# Side-chain replacements in an antibody Fv designed against an archaeal AsnC/Lrp domain

The target was an archaeal transcription regulator AsnC/Lrp ligand binding domain-containing protein.

Target sequence: MIFIMFATANPERFADLFHLLRNMNVPEGIKIREKLEIFGKPDVVLVFEAPNEELASSFIEQFGRVSTVTTHLAMRVK

Starting Fv, with heavy (HC) and light (LC) chains each numbered sequentially: VH: EVQLQQSGAELVKPGASVKLSCTASGFIFPRYFFHWVKQRPEQGLEWIGRIEIFNGDTRYDPKFQGKATITADTSSNSAYLQVSSLTSEDTAVYYCARFERRIGAMDYWGQGTSVTVSS VL: DIQMTQTTSSLSASLGDRVTISCRASQDVDNNLNWYQQKPDGTVKLLIYYTDELQSGVPSRFSGSGSGTDYSLTISNLEQEDVATYFCQQEGYSSSTFGGGTKLEIK

The two are predicted to dock like this:
């Protein structure tokens, strides 16, 4: 399953978010596909694969202490 | 190669203003913040302020509010520091530095510009 | 409004020594603490960012540590080229503060 996480850091926490992105805990079963910085909002987009919503939700929790996170299930457009 | 080239030394009179330049090369200029740092003779580093190039947003240390003005020109890849109402306390070396917000640090510094305020 | 204190303004050590330079913040800076080196010719370089992350091109004998209000820079196996003044710096989005500096000399 493909998920897209959007993260927006408080301005004071921007370096914290990127430190976490450099050192994130990636559980078995999660595959990072894209890791992008946006000039604007949201600040970061993370595209990843997870086997289910439970693991995806557990994985993104680490970003919640330094940013506001929204995560969406996505599908390829043929 | 990242380079920050600062303008040459200045000898100025009390009460005048000076405008210093910092010209950037080797990277995408609007992506960064630029900081200005003052160092008086035999003293430490003193943060003046910074500018977010993309949107022109500025912040200053309270000690420099109204004293210093930071601007930028994306067409010339240059940041500027203007210091007004010069006194002997403004005699210093002034550094510009590129700020990489992803690491939260000034990762590249210019060579410094010496300003001497003398009567 | 954060004040950074480096209580040791000058430090003398021998080649090969292990040296630790301390930095204290007036409040928790949440690991947003950097270290810079200023050579005698005025050249300034970033050494360590975010408490303990080594900047590219900086020798591995430099390391950083700390948390909360107390931080330190360690130089192992001191070399002649390490003669410099070392500054800690607190980084915030809208403000930045340097410590007073620690001048390192080789005896």
């Amino acid at each position: 399953m493909i998920f897209i996480m959007f993260a927006t850091a408080n301005p004071e926490r921007f370096a914290d978010l990127f430190h976490l992105l450099r050192n994130m805990n990636v559980p078995e079963g999660i595959k990072i596909r894209e890791k992008l910085e946006i000039f604007g909002k949201p600040d970061v987009v993370l595209v990843f694969e997870a086997p289910n919503e439970e693991l995806a939700s557990s994985f993104i929790e680490q970003f919640g202490r330094v940013s506001t996170v929204t995560t969406h299930l996505a599908m390829r457009v043929k | 190669e990242v380079q920050l080239q600062q303008s040459g030394a200045e000898l100025v009179k009390p009460g005048a203003s000076v405008k210093l330049s910092c010209t950037a090369s080797g990277f995408i200029f609007p992506r960064y913040f630029f900081h200005w740092v003052k160092q008086r003779p035999e003293q430490g580093l003193e943060w003046i302020g910074r500018i977010e190039i993309f949107n022109g947003d500025t912040r200053y240390d309270p000690k420099f509010q109204g004293k210093a003005t930071i601007t930028a020109d994306t067409s010339s890849n240059s940041a500027y520091l203007q210091v007004s109402s010069l006194t002997s306390e403004d005699t210093a070396v002034y550094y510009c530095a590129r700020f990489e917000r992803r690491i939260g640090a000034m990762d590249y510094w210019g060579q410094g510009t010496s300003v001497t305020v003398s009567s | 409004d954060i004040q950074m204190t480096q209580t040791t303004s000058s430090l003398s050590a021998s080649l090969g020594d292990r040296v630790t330079i301390s930095c204290r913040a007036s409040q928790d800076v949440d690991n947003n603490l950097n270290w810079y080196q200023q050579k005698p010719d005025g050249t300034v370089k970033l050494l360590i960012y975010y408490t303990d992350e080594l900047q590219s091109g900086v020798p591995s004998r430099f390391s950083g540590s700390g948390s909360g209000t107390d931080y330190s820079l360690t130089i192992s196996n001191l070399e002649q080229e390490d003669v410099a003044t070392y500054f800690c710096q607190q980084e915030g989005y809208s403000s930045s503060t340097f410590g007073g500096g620690t001048k390192l000399e080789i005896k």

All structures, and every gain, loss or lack of change described here, were computed rather than measured.

## The heavy chain around target Glu37

HC Arg102→Leu, in CDR-H3, gave a predicted loss of affinity. Arginine had lain against target Phe18 and Glu37, formed a salt bridge with Glu37 and hydrogen-bonded to Arg22 through the backbone. The variant could not be placed reliably, but a purely nonpolar side chain may suit this partly charged site poorly.

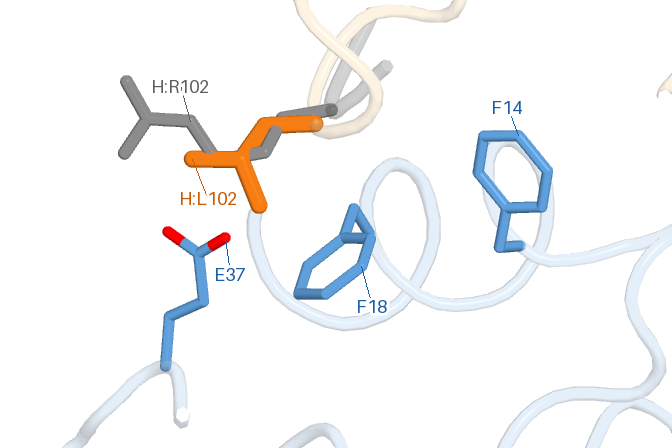
HC Arg102→Leu is shown with target Phe14, Phe18 and Glu37, with the old side chain gray, the new one orange and target residues blue. In every panel, a dashed line is a polar contact in that particular model; a bond that most other predictions lack is treated as absent in the text.

HC Arg31→Lys/HC Arg102→Asn/LC Leu33→Val was expected to enhance affinity and became the working design. In CDR-H1, HC Lys31 kept the salt bridge to target Glu37 and the contact with Phe39. HC Asn102 retained the target Phe18 and Arg22 contacts, with a hydrogen bond to Glu37 instead of a salt bridge. LC position 33 stayed clear of the target. HC Arg101 gained contact with target Glu37 and the Ile38 backbone, and HC Phe54 reached Gly40. No single replacement could be credited.

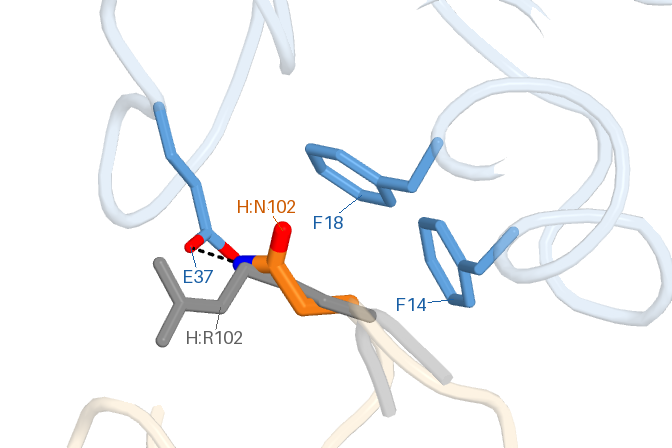
HC Arg102→Asn is shown with target Phe14, Phe18 and Glu37.

A large predicted loss followed HC Phe54→Tyr/HC Arg101→Glu/LC Tyr50→Ser, for which no dependable complex emerged. HC Phe54 had covered target Phe39 and Gly40, while LC Tyr50 had rested on Ala15, Asp16 and His19. HC Arg101 had formed salt bridges with target Glu37 and Asp43, so glutamate there would probably be repelled, although all three replacements may have contributed.

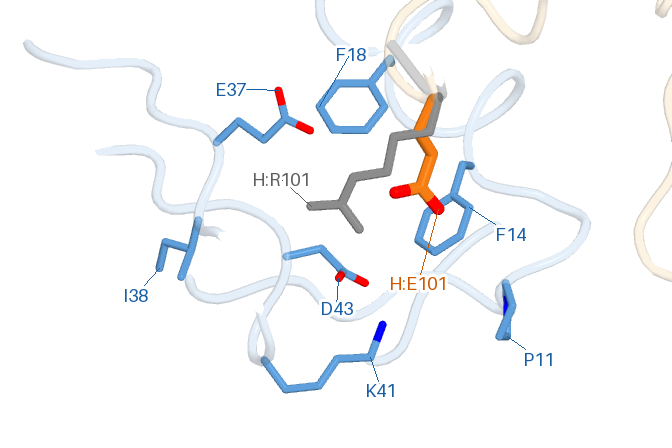
HC Arg101→Glu, laid onto the earlier design's pose, is shown with target Pro11, Phe14, Phe18, Glu37, Ile38, Lys41 and Asp43.

HC Lys31→Asn alone was expected to reduce affinity sharply, and it left the binding mode uncertain. Asparagine is shorter than lysine and neutral, so it could not reproduce the salt bridge to target Glu37 and might not reach Phe39. The position appeared to need a long, positively charged side chain.

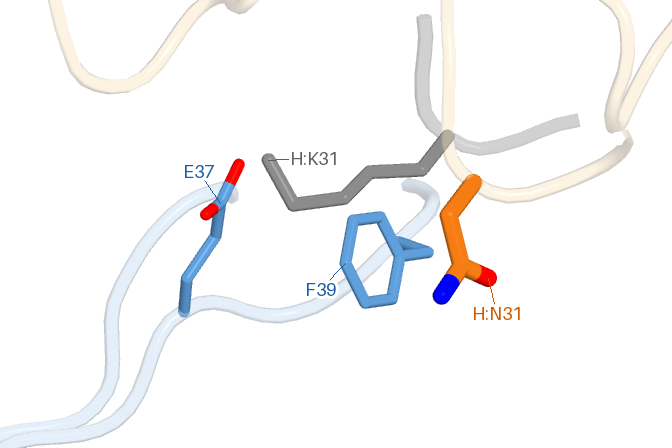
HC Lys31→Asn is shown with target Glu37 and Phe39.

HC Arg101→Lys produced a large predicted gain and was carried forward. Lysine preserved the salt bridges to target Glu37 and Asp43, the hydrogen bond to the Ile38 backbone and the contact with Phe14. It remained near the like-charged target Lys41 and no longer lay against Phe18, while LC Asn32 lost its hydrogen bond to target Asp16. The contacts did not explain the gain, though lysine's compact amino group may have fitted between the acids more easily.

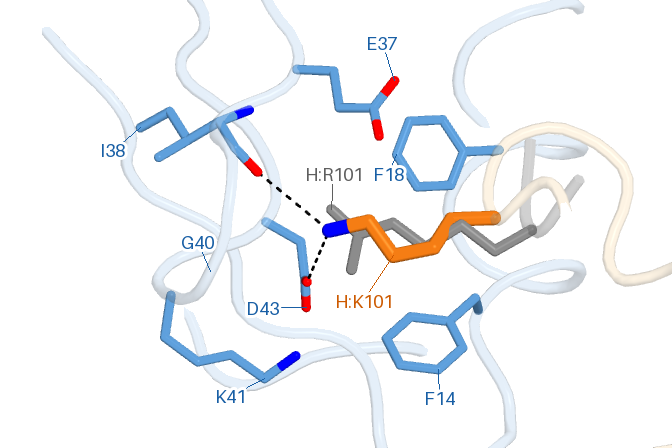
HC Arg101→Lys is shown with target Phe14, Phe18, Glu37, Ile38, Gly40, Lys41 and Asp43.

## CDR-L1 and the central CDR-H3 contact

LC Asn32→Arg brought a large predicted loss. Asparagine had only grazed target Glu12, Arg13 and Ala15. Arginine formed a salt bridge with target Asp16 but placed its charge beside Arg13. LC Tyr93 gained contact with target Pro11 and Glu12, whereas HC Ile28, Phe33 and Arg50 lost their respective contacts with target Phe39, Phe14 and Glu12. The bulky cation may have shifted the whole Fv.

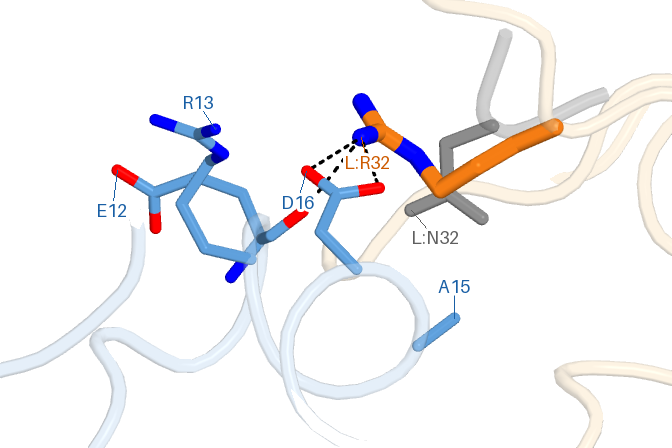
LC Asn32→Arg is shown with target Glu12, Arg13, Ala15 and Asp16.

HC Phe54→Gly/HC Lys101→Ser was expected to reduce affinity greatly, and the variant had no well-defined position on the target. Glycine removed the CDR-H2 ring that covered target Phe39 and Gly40, and serine lacked the length and charge to bridge Glu37 and Asp43. Either could have been responsible.

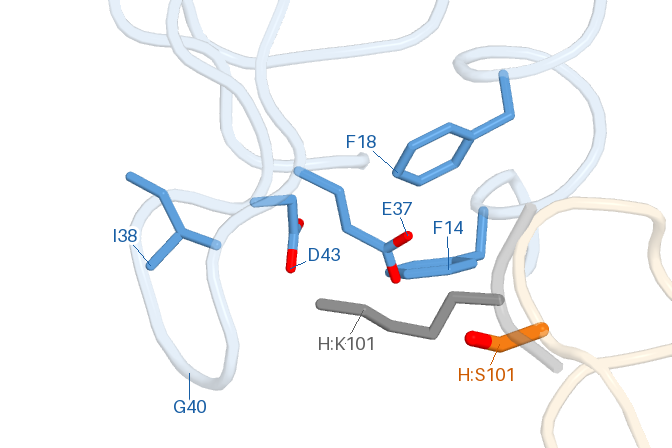
HC Lys101→Ser is shown with target Phe14, Phe18, Glu37, Ile38, Gly40 and Asp43.

For HC Ile28→Val/HC Lys101→Leu/LC Tyr93→Asn, the predicted loss was also large and the complex uncertain. HC Ile28 had contacted target Phe39, and LC Tyr93 had only brushed Glu12 and Arg13. Leucine might still meet target Phe14 but could not pair with the two acids, making the missing charge a plausible, though unisolated, cause.

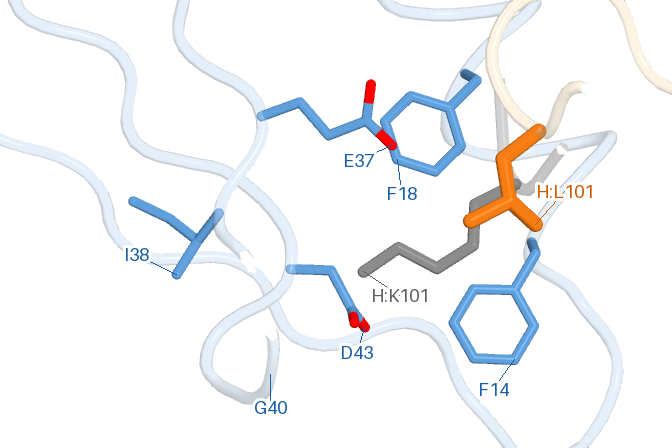
HC Lys101→Leu is shown with target Phe14, Phe18, Glu37, Ile38, Gly40 and Asp43.

## The target surface from Glu12 to Arg22

LC Glu53→Phe, in CDR-L2, led to a predicted loss. Glutamate had hydrogen-bonded to target His19 and formed a salt bridge with Arg22, whereas phenylalanine only leaned on His19. HC Glu52 gained a salt bridge to target Lys41, but HC Arg50 and Arg59 lost theirs to Glu12. Ring contact was apparently a poor substitute for charge pairing on this helix.

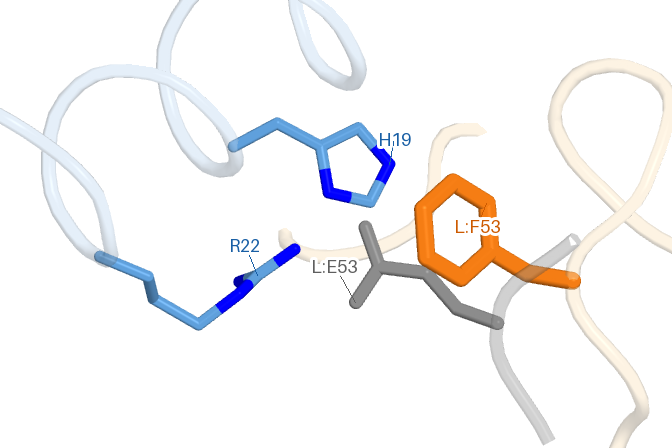
LC Glu53→Phe is shown with target His19 and Arg22.

A predicted gain came with HC Arg50→Lys/LC Ser95→Pro, which became the working design. In CDR-H2, lysine maintained the salt bridge to target Glu12, although HC Arg59 lay less closely against that residue. LC position 95 made no persistent target contact before or after. Nearby, LC Asp30 settled against target Arg13, the LC Gly92 backbone hydrogen-bonded to Arg13, and LC Asn32 regained its bond to Asp16. Proline may have steadied CDR-L3, but the two replacements were not tested separately.

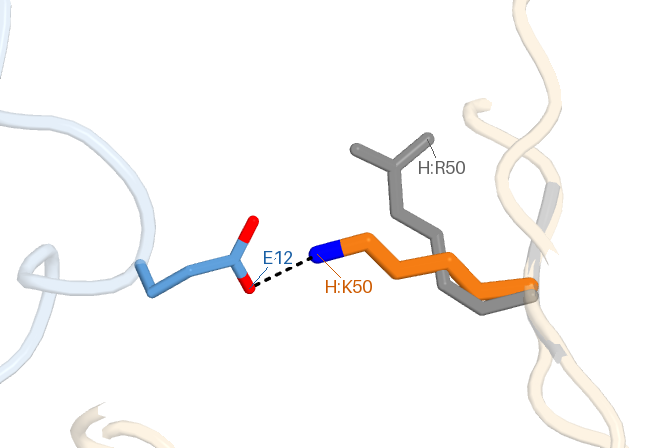
HC Arg50→Lys is shown with target Glu12.

HC Phe99→Ile/LC Asp30→Gln was expected to reduce affinity substantially. Isoleucine still contacted target Phe14, though without an aromatic ring. Glutamine stayed against target Arg13 but exchanged the salt bridge for a neutral hydrogen bond. Either change could have weakened the interface, despite a new bond from HC Lys101 to the target Gly40 backbone.

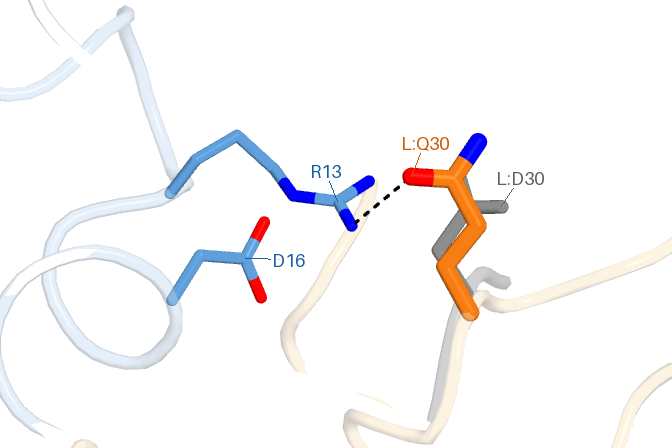
LC Asp30→Gln is shown with target Arg13 and Asp16.

HC Glu52→His/LC Ser94→Lys gave a predicted loss that the contacts did little to explain. HC position 52 only skimmed the target loop around Gly40 with either side chain. LC Lys94 lay against target Glu12, as serine had, without turning its charge into a salt bridge.

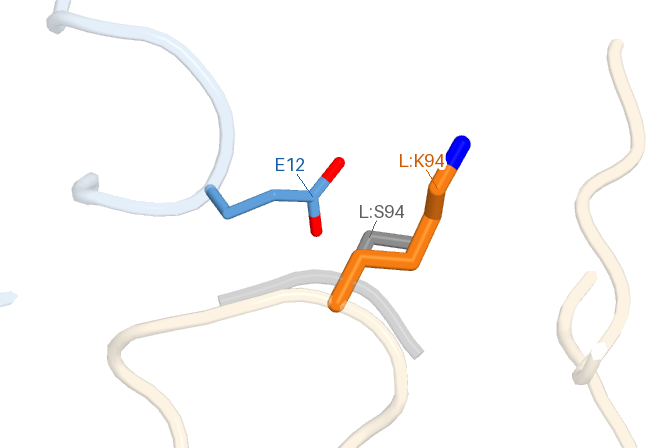
LC Ser94→Lys is shown with target Glu12.

## The CDR-H3 and CDR-L3 loops and their neighbors

HC Lys101→Arg/LC Ser94→Tyr was expected to reduce affinity. Arginine kept both salt bridges, but it came near target Lys41 and lacked the Phe18 contact that lysine made in the working design. HC Phe99 also lost contact with target Phe14, while LC Tyr94 simply maintained the contact with Glu12. The result agreed with the earlier preference for lysine, although tyrosine may have contributed.

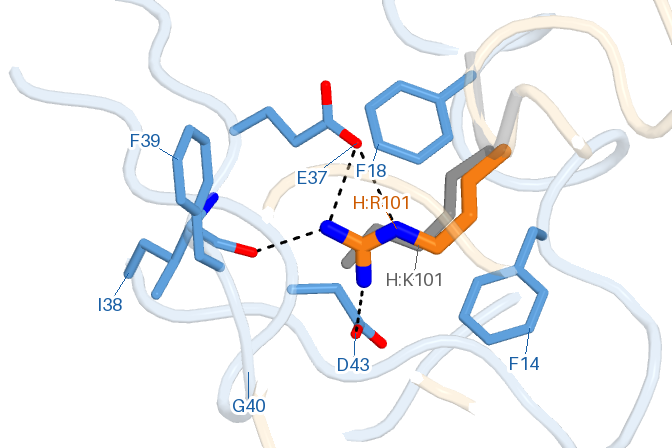
HC Lys101→Arg is shown with target Phe14, Phe18, Glu37, Ile38, Phe39, Gly40 and Asp43.

HC Phe54→Ile/HC Phe99→Thr/HC Asn102→Arg resulted in a large predicted loss. Isoleucine still met target Phe39, but threonine no longer reached Phe14. HC Arg102 did not recover the Glu37 salt bridge of the starting design and instead sat near the like-charged target Arg22. HC Lys31 also lost its bridge to target Glu37. Poorer nonpolar contact and charge repulsion may both have mattered.

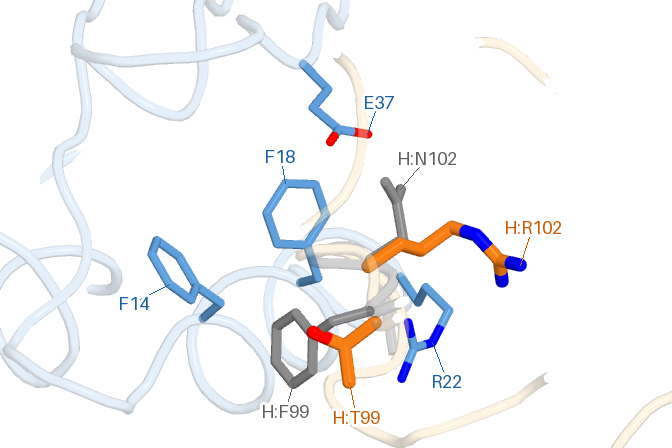
HC Asn102→Arg and HC Phe99→Thr are shown with target Phe14, Phe18, Arg22 and Glu37.

LC Tyr93→Asp left predicted affinity essentially unchanged and was not kept. Tyrosine had hydrogen-bonded to target Arg13, whereas aspartate made no lasting contact. That bond was probably dispensable, perhaps because LC Asp30 and Gly92 also engaged this target residue.

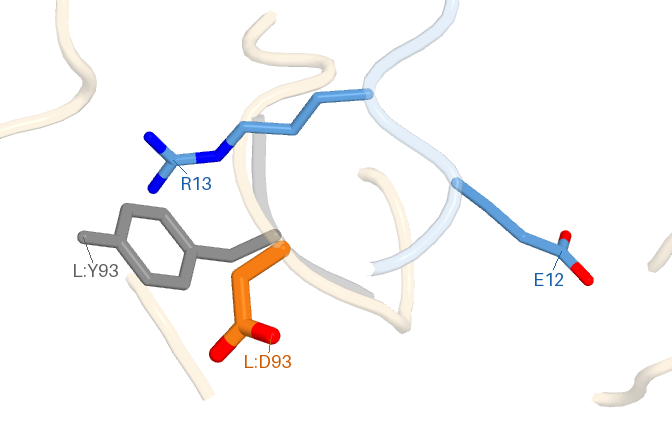
LC Tyr93→Asp is shown with target Glu12 and Arg13.

With HC Gly104→Ala/LC Asp30→Tyr, the outcome was a predicted loss. Alanine added contact with target Phe14 and Ala15, but tyrosine gave up the Arg13 salt bridge and only grazed Arg13 and Asp16. LC Tyr50 also lost its hold on target Asp16. As with glutamine, removing the charge at LC position 30 may have been costly, though neither replacement there was tested alone.

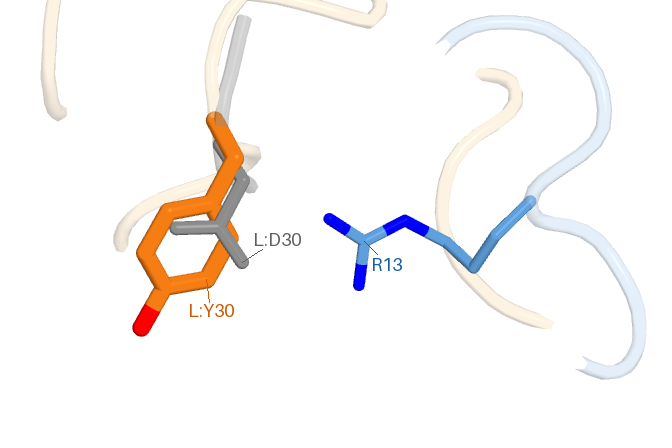
LC Asp30→Tyr is shown with target Arg13.

HC Asn102→Ser was predicted to be about neutral, and asparagine was retained. Serine preserved the contact with target Phe18 and the backbone hydrogen bond to Arg22, but not the bond to Glu37. That bond therefore seemed to contribute little, and a small polar side chain appeared sufficient.

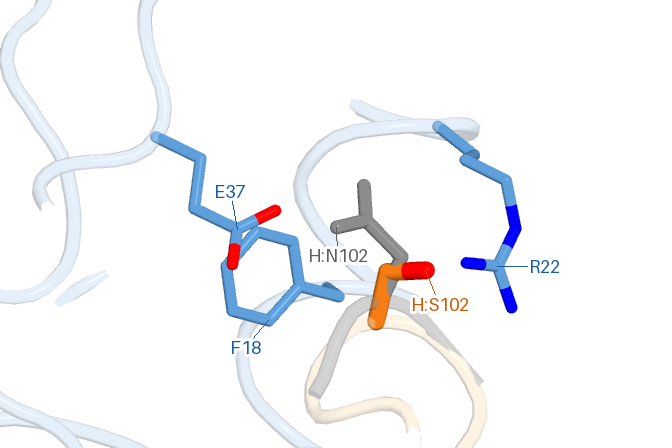
HC Asn102→Ser is shown with target Phe18, Arg22 and Glu37.

HC Glu100→Lys/HC Asn102→Trp was expected to reduce affinity markedly. Lysine removed a like-charge pairing with target Glu37 but made no stable contact itself. Tryptophan spread over target Phe18, Leu21 and Arg22, keeping the backbone bond and losing the bond to Glu37. These contacts did not account for the loss, which might reflect excess bulk or too much positive charge within CDR-H3.

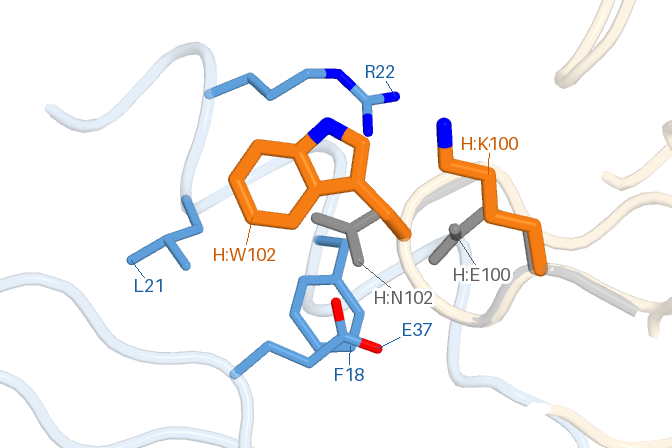
HC Asn102→Trp and HC Glu100→Lys are shown with target Phe18, Leu21, Arg22 and Glu37.

## The interface as a whole

The best design carried HC Arg31→Lys/HC Arg50→Lys/HC Arg101→Lys/HC Arg102→Asn/LC Leu33→Val/LC Ser95→Pro. It showed a large predicted gain over the starting design, and its interface was modelled with confidence.

Final sequence: VH: EVQLQQSGAELVKPGASVKLSCTASGFIFPKYFFHWVKQRPEQGLEWIGKIEIFNGDTRYDPKFQGKATITADTSSNSAYLQVSSLTSEDTAVYYCARFEKNIGAMDYWGQGTSVTVSS VL: DIQMTQTTSSLSASLGDRVTISCRASQDVDNNVNWYQQKPDGTVKLLIYYTDELQSGVPSRFSGSGSGTDYSLTISNLEQEDVATYFCQQEGYSPSTFGGGTKLEIK

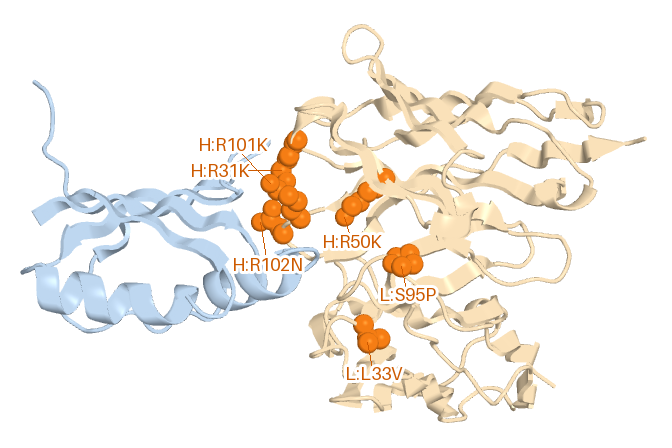
The final complex is shown with the target pale blue, the binder pale orange and side chains that differ from the start as orange spheres.

The predictions favored long, positively charged side chains at HC 31, facing target Glu37, and at HC 101, bridging Glu37 and Asp43. Lysine was preferred to arginine at HC 101. HC Lys50 and Arg59 paired with target Glu12. Facing the target's arginines, the models favored acids: LC Glu53 for Arg22 and, on less direct evidence, LC Asp30 for Arg13.

Nonpolar contact came from HC Phe33 and Phe99 on target Phe14, HC Ile28 and Phe54 on Phe39, and LC Tyr50 on Ala15, Asp16 and His19, although none of these binder residues was tested alone. Small polar side chains suited HC 102, beside target Phe18, and LC 32, beside Asp16, while LC 93 tolerated aspartate.

The predictions argued against removing the positive charges around target Glu37, placing a bulky cation beside Arg13, or putting hydrophobic side chains at HC 102 or LC 53. An added salt bridge or ring contact was not enough for a predicted gain when established contacts were lost elsewhere.